Target, a META domain-containing protein from Paenimyroides: MKKILFIAVLLVITTACADKKAEENSENIKLETTEVTSDPKKMLGKEWELKELNGVQVVLDITFTKYPYIKFEDLKTATGNLGCNGFGAKVEFTGSNSIKLSEITSTEMACGNLETETQFNKALQSTTNYVVSENTLYLNNSENITVATLEVTVNP

Starting binder, a 68-residue minibinder: SEEMKRRMKRILLPMYPALQKEYHKLKRQYKAAKRAGDHERARELKREMKAIQAILQIIMDLFAILDQ

The binder's two helices meet target strand residues Val131, Tyr138 and Asn140, the loop from Glu143 to Thr146, and loops around Val36 and Asn54. They also reach the target's N-terminal region. All structures and binding outcomes here are computational estimates, and none has been measured. Each step mutates the incumbent, the best binder so far, and is judged against it; mutations carry forward only when they improve on it.

Q: In binder helix 1, Tyr23 rests on target Ile145, while His24 lies against target Asn54 and Gly55 and hydrogen-bonds to the backbones of Asn54 and Thr146. Does Tyr23Leu + His24Leu weaken or strengthen the predicted grip?

A: It weakens it. Both leucines touch target Ile145, and Leu24 still meets Asn54, but the histidine's hydrogen bonds disappear. New contacts from binder Lys27 and Gln53 do not compensate. The lost bonds may matter, though either mutation could be responsible.

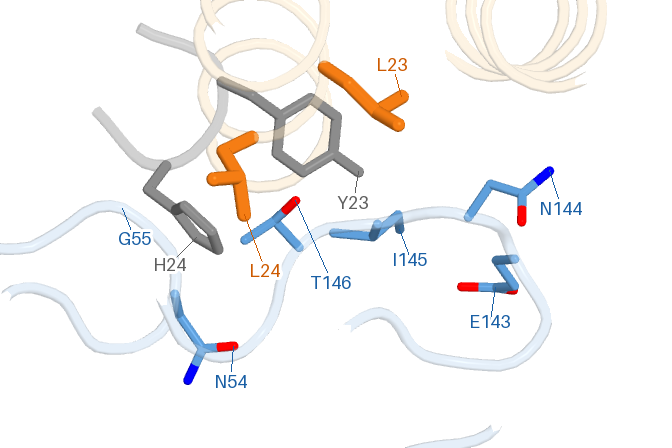
Tyr23Leu + His24Leu near target Asn54, Gly55, Ile145 and Thr146, with old side chains gray, new ones orange and target residues blue. In every panel, a dashed line is a polar contact in that particular model; the text goes by what most predictions agree on, which may be fewer bonds.

Q: In binder helix 2, Arg41 has no steady partner on the target, and Phe63 sits against target Val36. Is the Arg41Gln + Phe63His variant predicted to lose affinity?

A: Yes, computed affinity is lost. The binder shifts, and His63 only grazes target Val36, Ser38 and Ser96. A more polar ring probably suits the valine less well, although its effect is not separated from that of Arg41Gln.

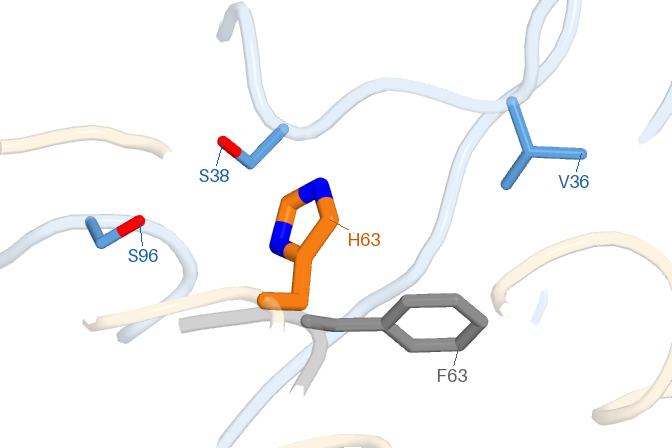
Phe63His beside target Val36, Ser38 and Ser96.

Q: Gln53, in binder helix 2, hydrogen-bonds to target Glu143 and leans on Ile145. Does Gln53Leu enhance modelled binding?

A: No, it is essentially unaltered. Leucine keeps the contact with target Ile145 in a shifted pose but cannot make the hydrogen bond, which suggests that this bond is dispensable.

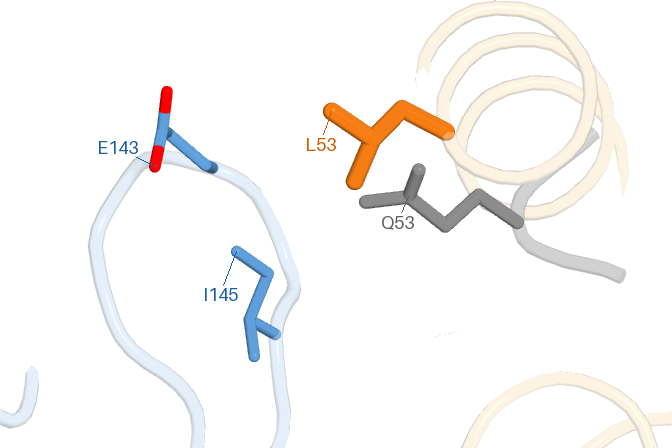
Gln53Leu with target Glu143 and Ile145.

Q: Arg6, early in binder helix 1, lies against target Glu35. Does Arg6Lys loosen or tighten the computed grip?

A: Neither, it stays about the same. The pose moves, and lysine keeps the positive charge while only brushing target Glu35. Close packing here seems to contribute little.

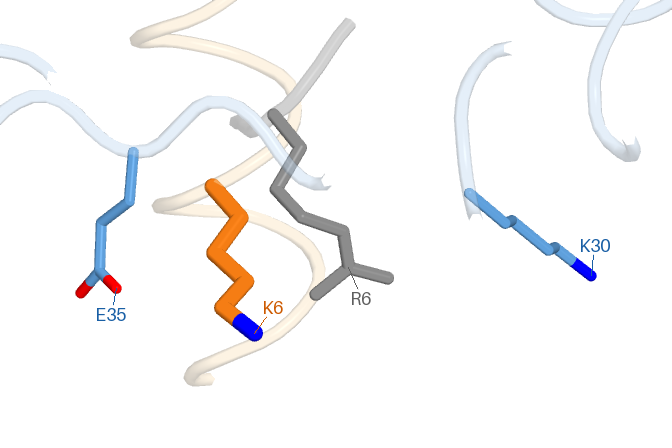
Arg6Lys near target Lys30 and Glu35.

Q: Glu48, in binder helix 2, just reaches target Met1. Does the Glu48Asp variant lose predicted affinity?

A: No, it is preserved. The binder shifts and the shorter acid makes no lasting target contact, but there was little contact to lose.

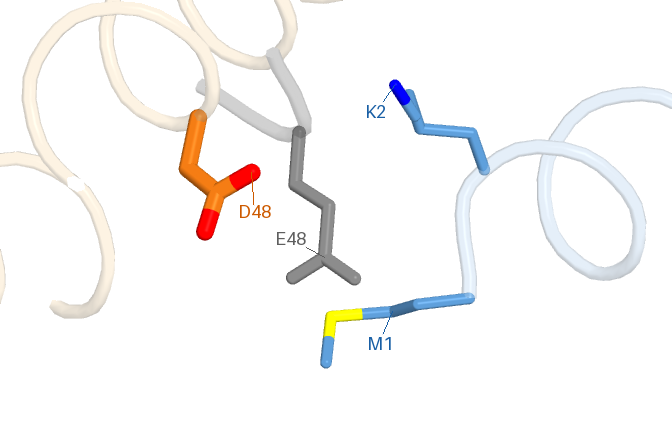
Glu48Asp with target Met1 and Lys2.

Q: Gln20, in binder helix 1, hydrogen-bonds to the backbones of target Asn144 and Thr146 and to the Thr146 side chain, while nestling against Ile145 and Thr146. Does Gln20Val enhance predicted binding?

A: No, it reduces it greatly, and the binder can no longer be placed on the target with confidence. Valine is short, branched and unable to form side-chain hydrogen bonds, so it probably removes a polar anchor to this loop.

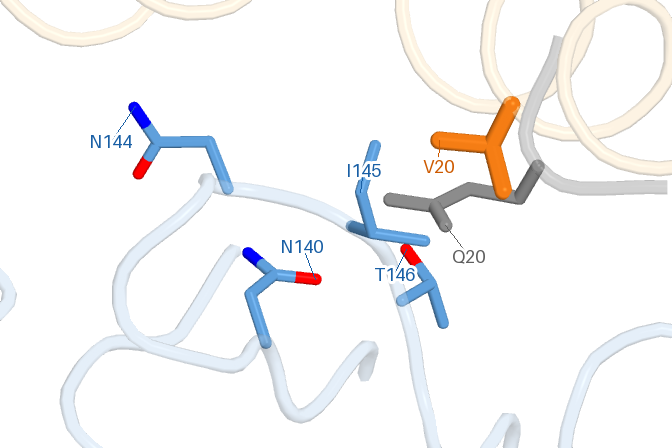
Gln20Val with target Asn140, Asn144, Ile145 and Thr146.

Q: The incumbent still has Gln20 bonded to target Asn144 and Thr146. Does Gln20Asn weaken or strengthen the modelled grip?

A: Neither, it is essentially unchanged. Asn20 loses the bond to target Asn144 but keeps its packing and its bonds to Thr146. As the pose adjusts, binder Tyr16 trades packing against target Tyr138 for Asn140. An amide that reaches target Thr146 appears sufficient, although Gln20 stays in the incumbent.

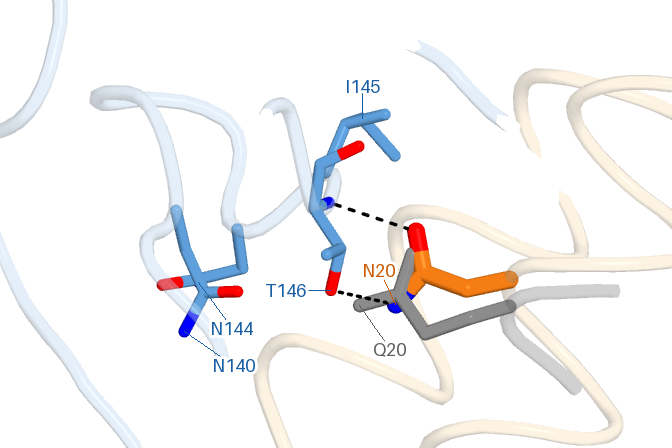
Gln20Asn with target Asn140, Asn144, Ile145 and Thr146.

Q: Pro14 sits within binder helix 1 and makes no steady target contact. Is the Pro14Val variant expected to lose affinity?

A: No, it gains predicted affinity and becomes the incumbent. Val14 also lacks a steady partner at this stage, so direct contacts do not explain the gain. Proline has no backbone NH for helical hydrogen bonding, and replacing it may let the helix settle differently, consistent with the shifted pose.

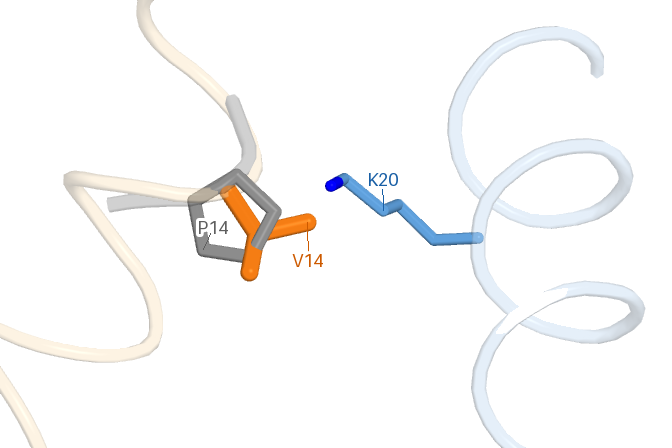
Pro14Val near target Lys20, with the old binder laid onto the new pose.

Q: Tyr16, in binder helix 1, rests on target Val131 and Tyr138 and hydrogen-bonds to Asn140 and Thr146. Does Tyr16Phe enhance computed binding?

A: Yes, by a large margin, and it joins Pro14Val in the incumbent. Phe16 keeps the packing against target Val131 and Tyr138, loses the hydrogen bonds, and sits in a shifted pose. A hydroxyl must give up water to enter an interface, and its bonds here may not have repaid that cost. Removing it may also let the ring seat better.

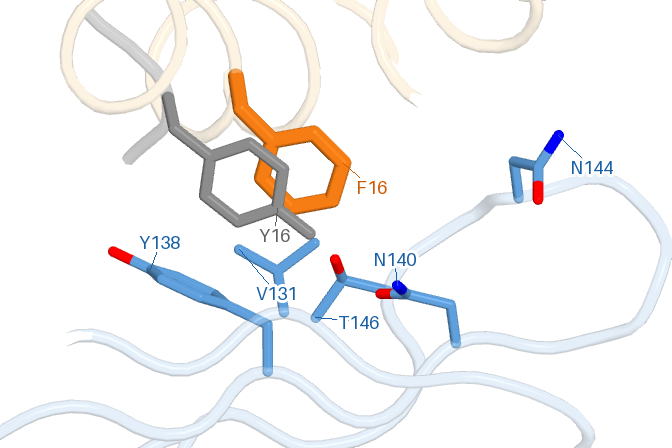
Tyr16Phe among target Val131, Tyr138, Asn140 and Thr146.

Q: Binder Pro17, in helix 1, touches target Tyr138, and binder Gln53 bonds to target Glu143 and touches Ile145. Does Pro17Ile + Gln53Glu weaken or strengthen the predicted grip?

A: It strengthens it, and both mutations are carried forward. Ile17 meets target Tyr138, while Glu53 lies against target Glu143 without the hydrogen bond. The pose shifts, adding packing of binder Leu56 on target Asn144 and binder Asp67 on target Ser38. Replacing another helical proline is a plausible reason, but neither mutation is tested alone.

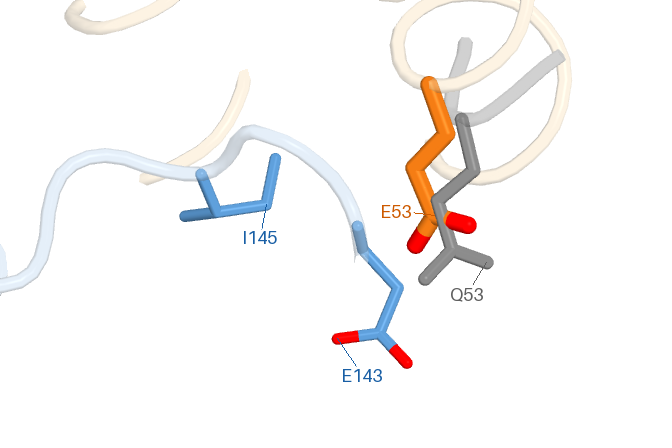
Gln53Glu beside target Glu143 and Ile145.

Q: Asp67, at the end of binder helix 2, sits against target Ser38 and hydrogen-bonds to its backbone and side chain. Does the Asp67His variant lose modelled affinity?

A: No, it is preserved. The binder moves, and His67 lies across target Val36, Thr37 and Ser38. Broader packing may offset the lost hydrogen bonds.

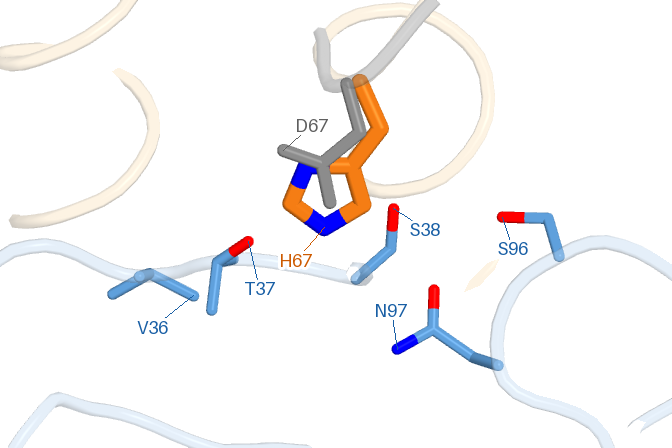
Asp67His near target Val36, Thr37 and Ser38.

Q: Arg28, in binder helix 1, only skims target Gly55. Does Arg28Lys enhance predicted binding?

A: No, it is much the same. Lysine keeps the charge and has no steady target contact, as might be expected of a position at the margin of the site.

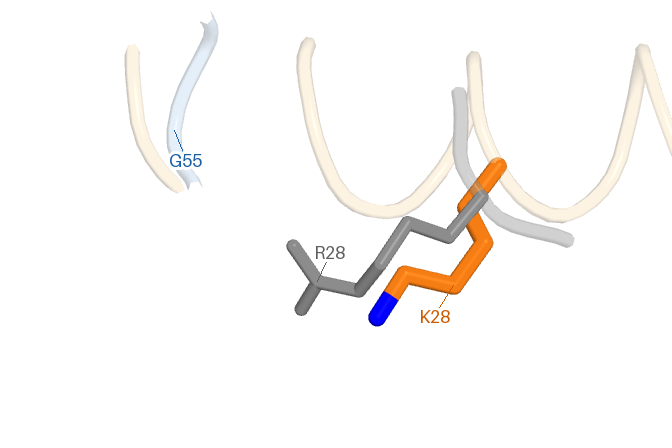
Arg28Lys near target Gly55.

Q: The incumbent's Glu53 lies against target Glu143. Does Glu53Met weaken or strengthen the computed grip?

A: Neither, it hardly changes. Met53 touches target Glu143 and Ile145, and binder Met15 gains contact with target Val12. Removing an acid beside another acid might seem helpful, but this position appears tolerant. That hints, without proof, that Pro17Ile drove the earlier paired gain.

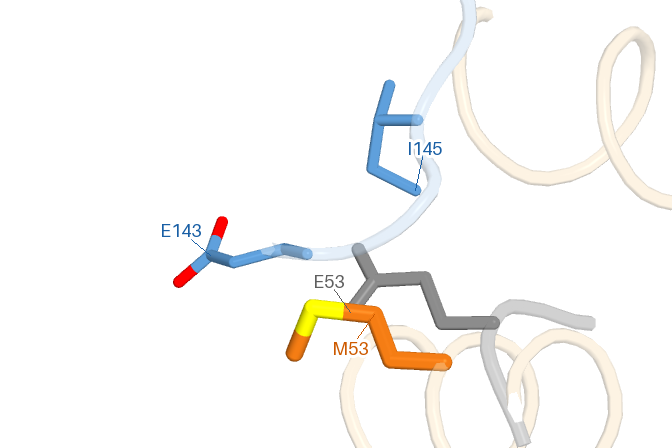
Glu53Met with target Glu143 and Ile145.

Q: Leu13, in binder helix 1, presses against target Val36. Is the Leu13Ile variant predicted to lose affinity?

A: No, computed affinity holds. In a shifted pose, isoleucine keeps target Val36 and adds Ser133, while binder Asp67 loses its packing against target Ser38. Either hydrophobic isomer seems to serve.

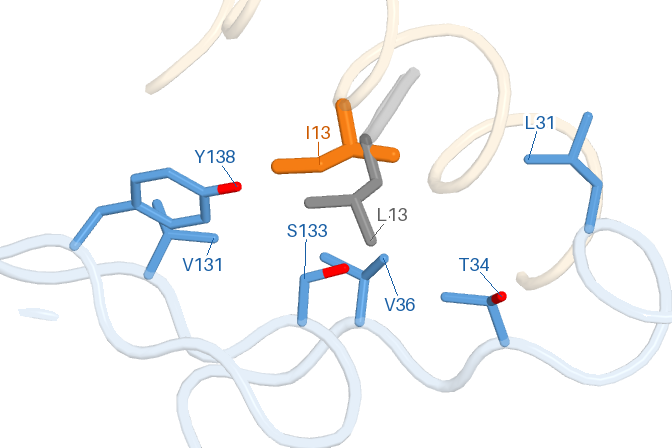
Leu13Ile among target Leu31, Val36, Val131 and Ser133.

Q: Leu19, in binder helix 1, makes glancing contact with target Val12. Does Leu19Arg enhance modelled binding?

A: No, it is essentially unaltered. The pose changes and Arg19 forms a salt bridge with target Asp19. The attraction may be cancelled by the cost of desolvating the charges and ordering a long side chain.

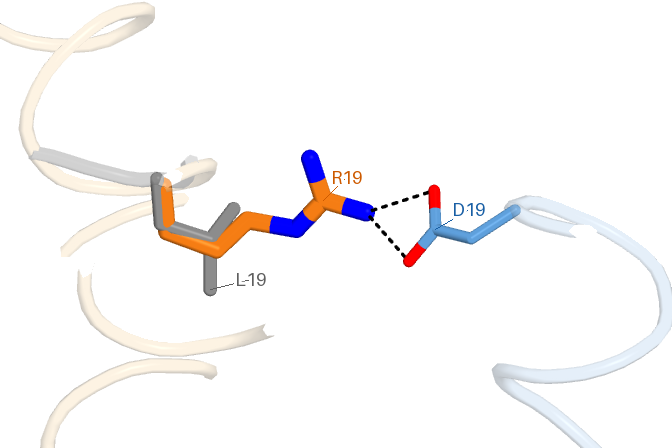
Leu19Arg near target Asp19, with the old binder laid onto the new pose.

Q: Binder Tyr23 rests on target Ile145. Does Tyr23Phe loosen or tighten the predicted grip?

A: Neither, it stays about level. Phe23 keeps the same contact, suggesting that the ring does the packing and the hydroxyl matters little here.

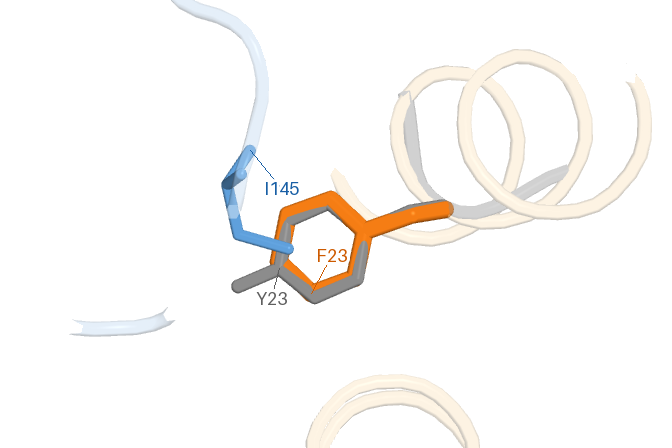
Tyr23Phe beside target Ile145, with the old binder laid onto the new pose.

Q: Arg10, in binder helix 1, now lies against target Glu32 and hydrogen-bonds to its backbone. Does the Arg10Gln variant lose computed affinity?

A: No, it is preserved. The binder shifts and Gln10 bonds to the backbone of target Thr34 instead, so one backbone partner apparently substitutes for another.

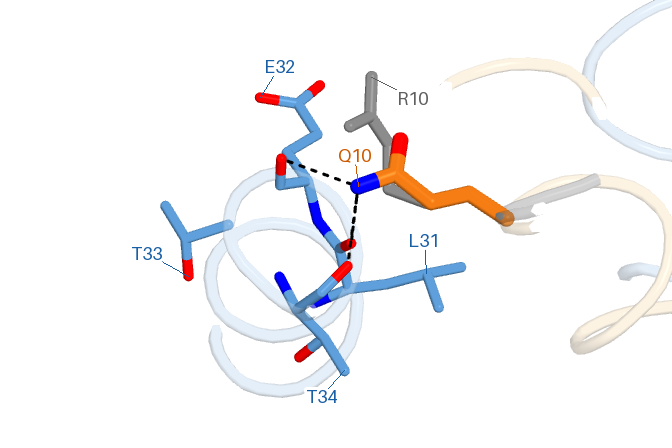
Arg10Gln along target Leu31, Glu32, Thr33 and Thr34.

Q: Binder Arg6 now only brushes target Glu35, and binder Leu13 sits against target Val36. Does Arg6Met + Leu13Lys enhance predicted binding?

A: No, it reduces it. Met6 and Lys13 keep those same partners, but the pose shifts. Binder Lys9 trades its packing against target Val36 for a salt bridge with Glu35, and binder Arg10 loses its hold on target Glu32. A charge beside the nonpolar valine may be the cause, though the two mutations are not separated.

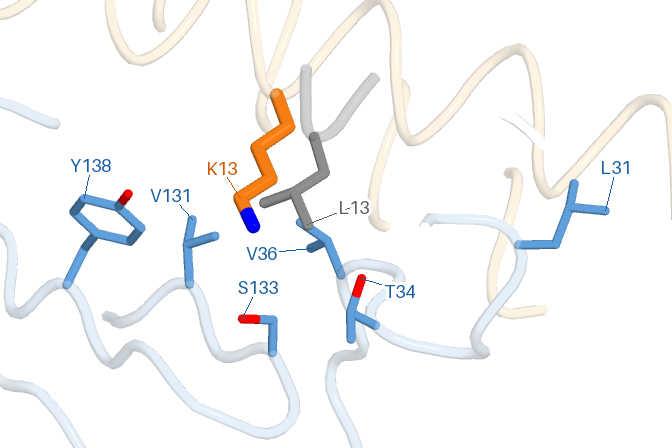
Leu13Lys among target Leu31, Val36, Val131 and Tyr138.

Q: Binder Leu19 still grazes target Val12. Does Leu19Val weaken or strengthen the modelled grip?

A: Neither, it is essentially unchanged. The smaller valine has no steady target contact. With arginine also tolerated, this position probably contributes little.

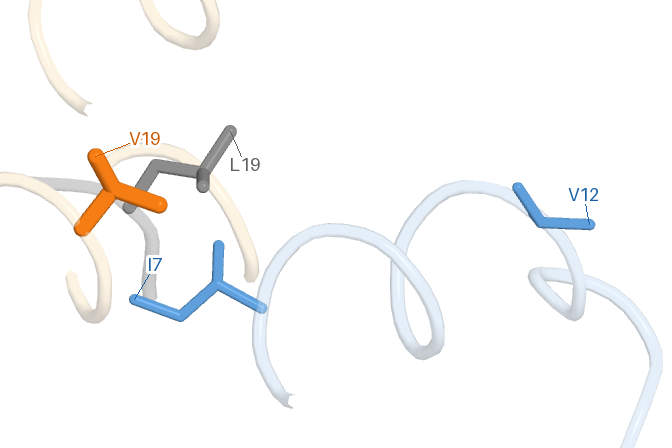
Leu19Val near target Ile7 and Val12.

The best design carries Pro14Val + Tyr16Phe + Pro17Ile + Gln53Glu. It is predicted to bind far better than the starting binder, and its interface is modelled with confidence.

Final binder: SEEMKRRMKRILLVMFIALQKEYHKLKRQYKAAKRAGDHERARELKREMKAIEAILQIIMDLFAILDQ

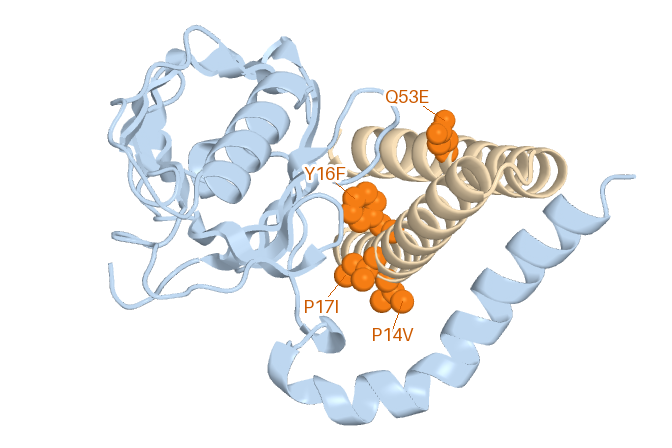
The final complex, with the target pale blue, the binder pale orange and side chains that differ from the start as orange spheres.

Against this target, the predictions favor nonpolar packing on the strands beside a polar hold on the neighboring loop. On target Val131 and Tyr138, binder position 16 does far better with phenylalanine than tyrosine, and binder Ile17, Met60 and Phe63 share that surface. Position 20 needs a side chain that can hydrogen-bond to target Thr146, with glutamine and asparagine both serving. Nearby, the safest choices are an aromatic ring at 23 for target Ile145 and histidine at 24 for the backbones of target Asn54 and Thr146.

Around target Val36, the predictions favor leucine or isoleucine at binder position 13 and phenylalanine at 63. They also favor replacing the prolines of helix 1. That is shown directly for Val14, which touches target Leu31 in the final design, and only suggested for Ile17.

The clearest thing to avoid is valine at binder position 20. Leucines at 23 and 24, histidine at 63 and lysine at 13 are also suspect, although each was tried only as part of a pair. Positions 6, 10, 19, 28, 48, 53 and 67 tolerate the single mutations tried, and an added salt bridge or extra packing among them brings no predicted gain.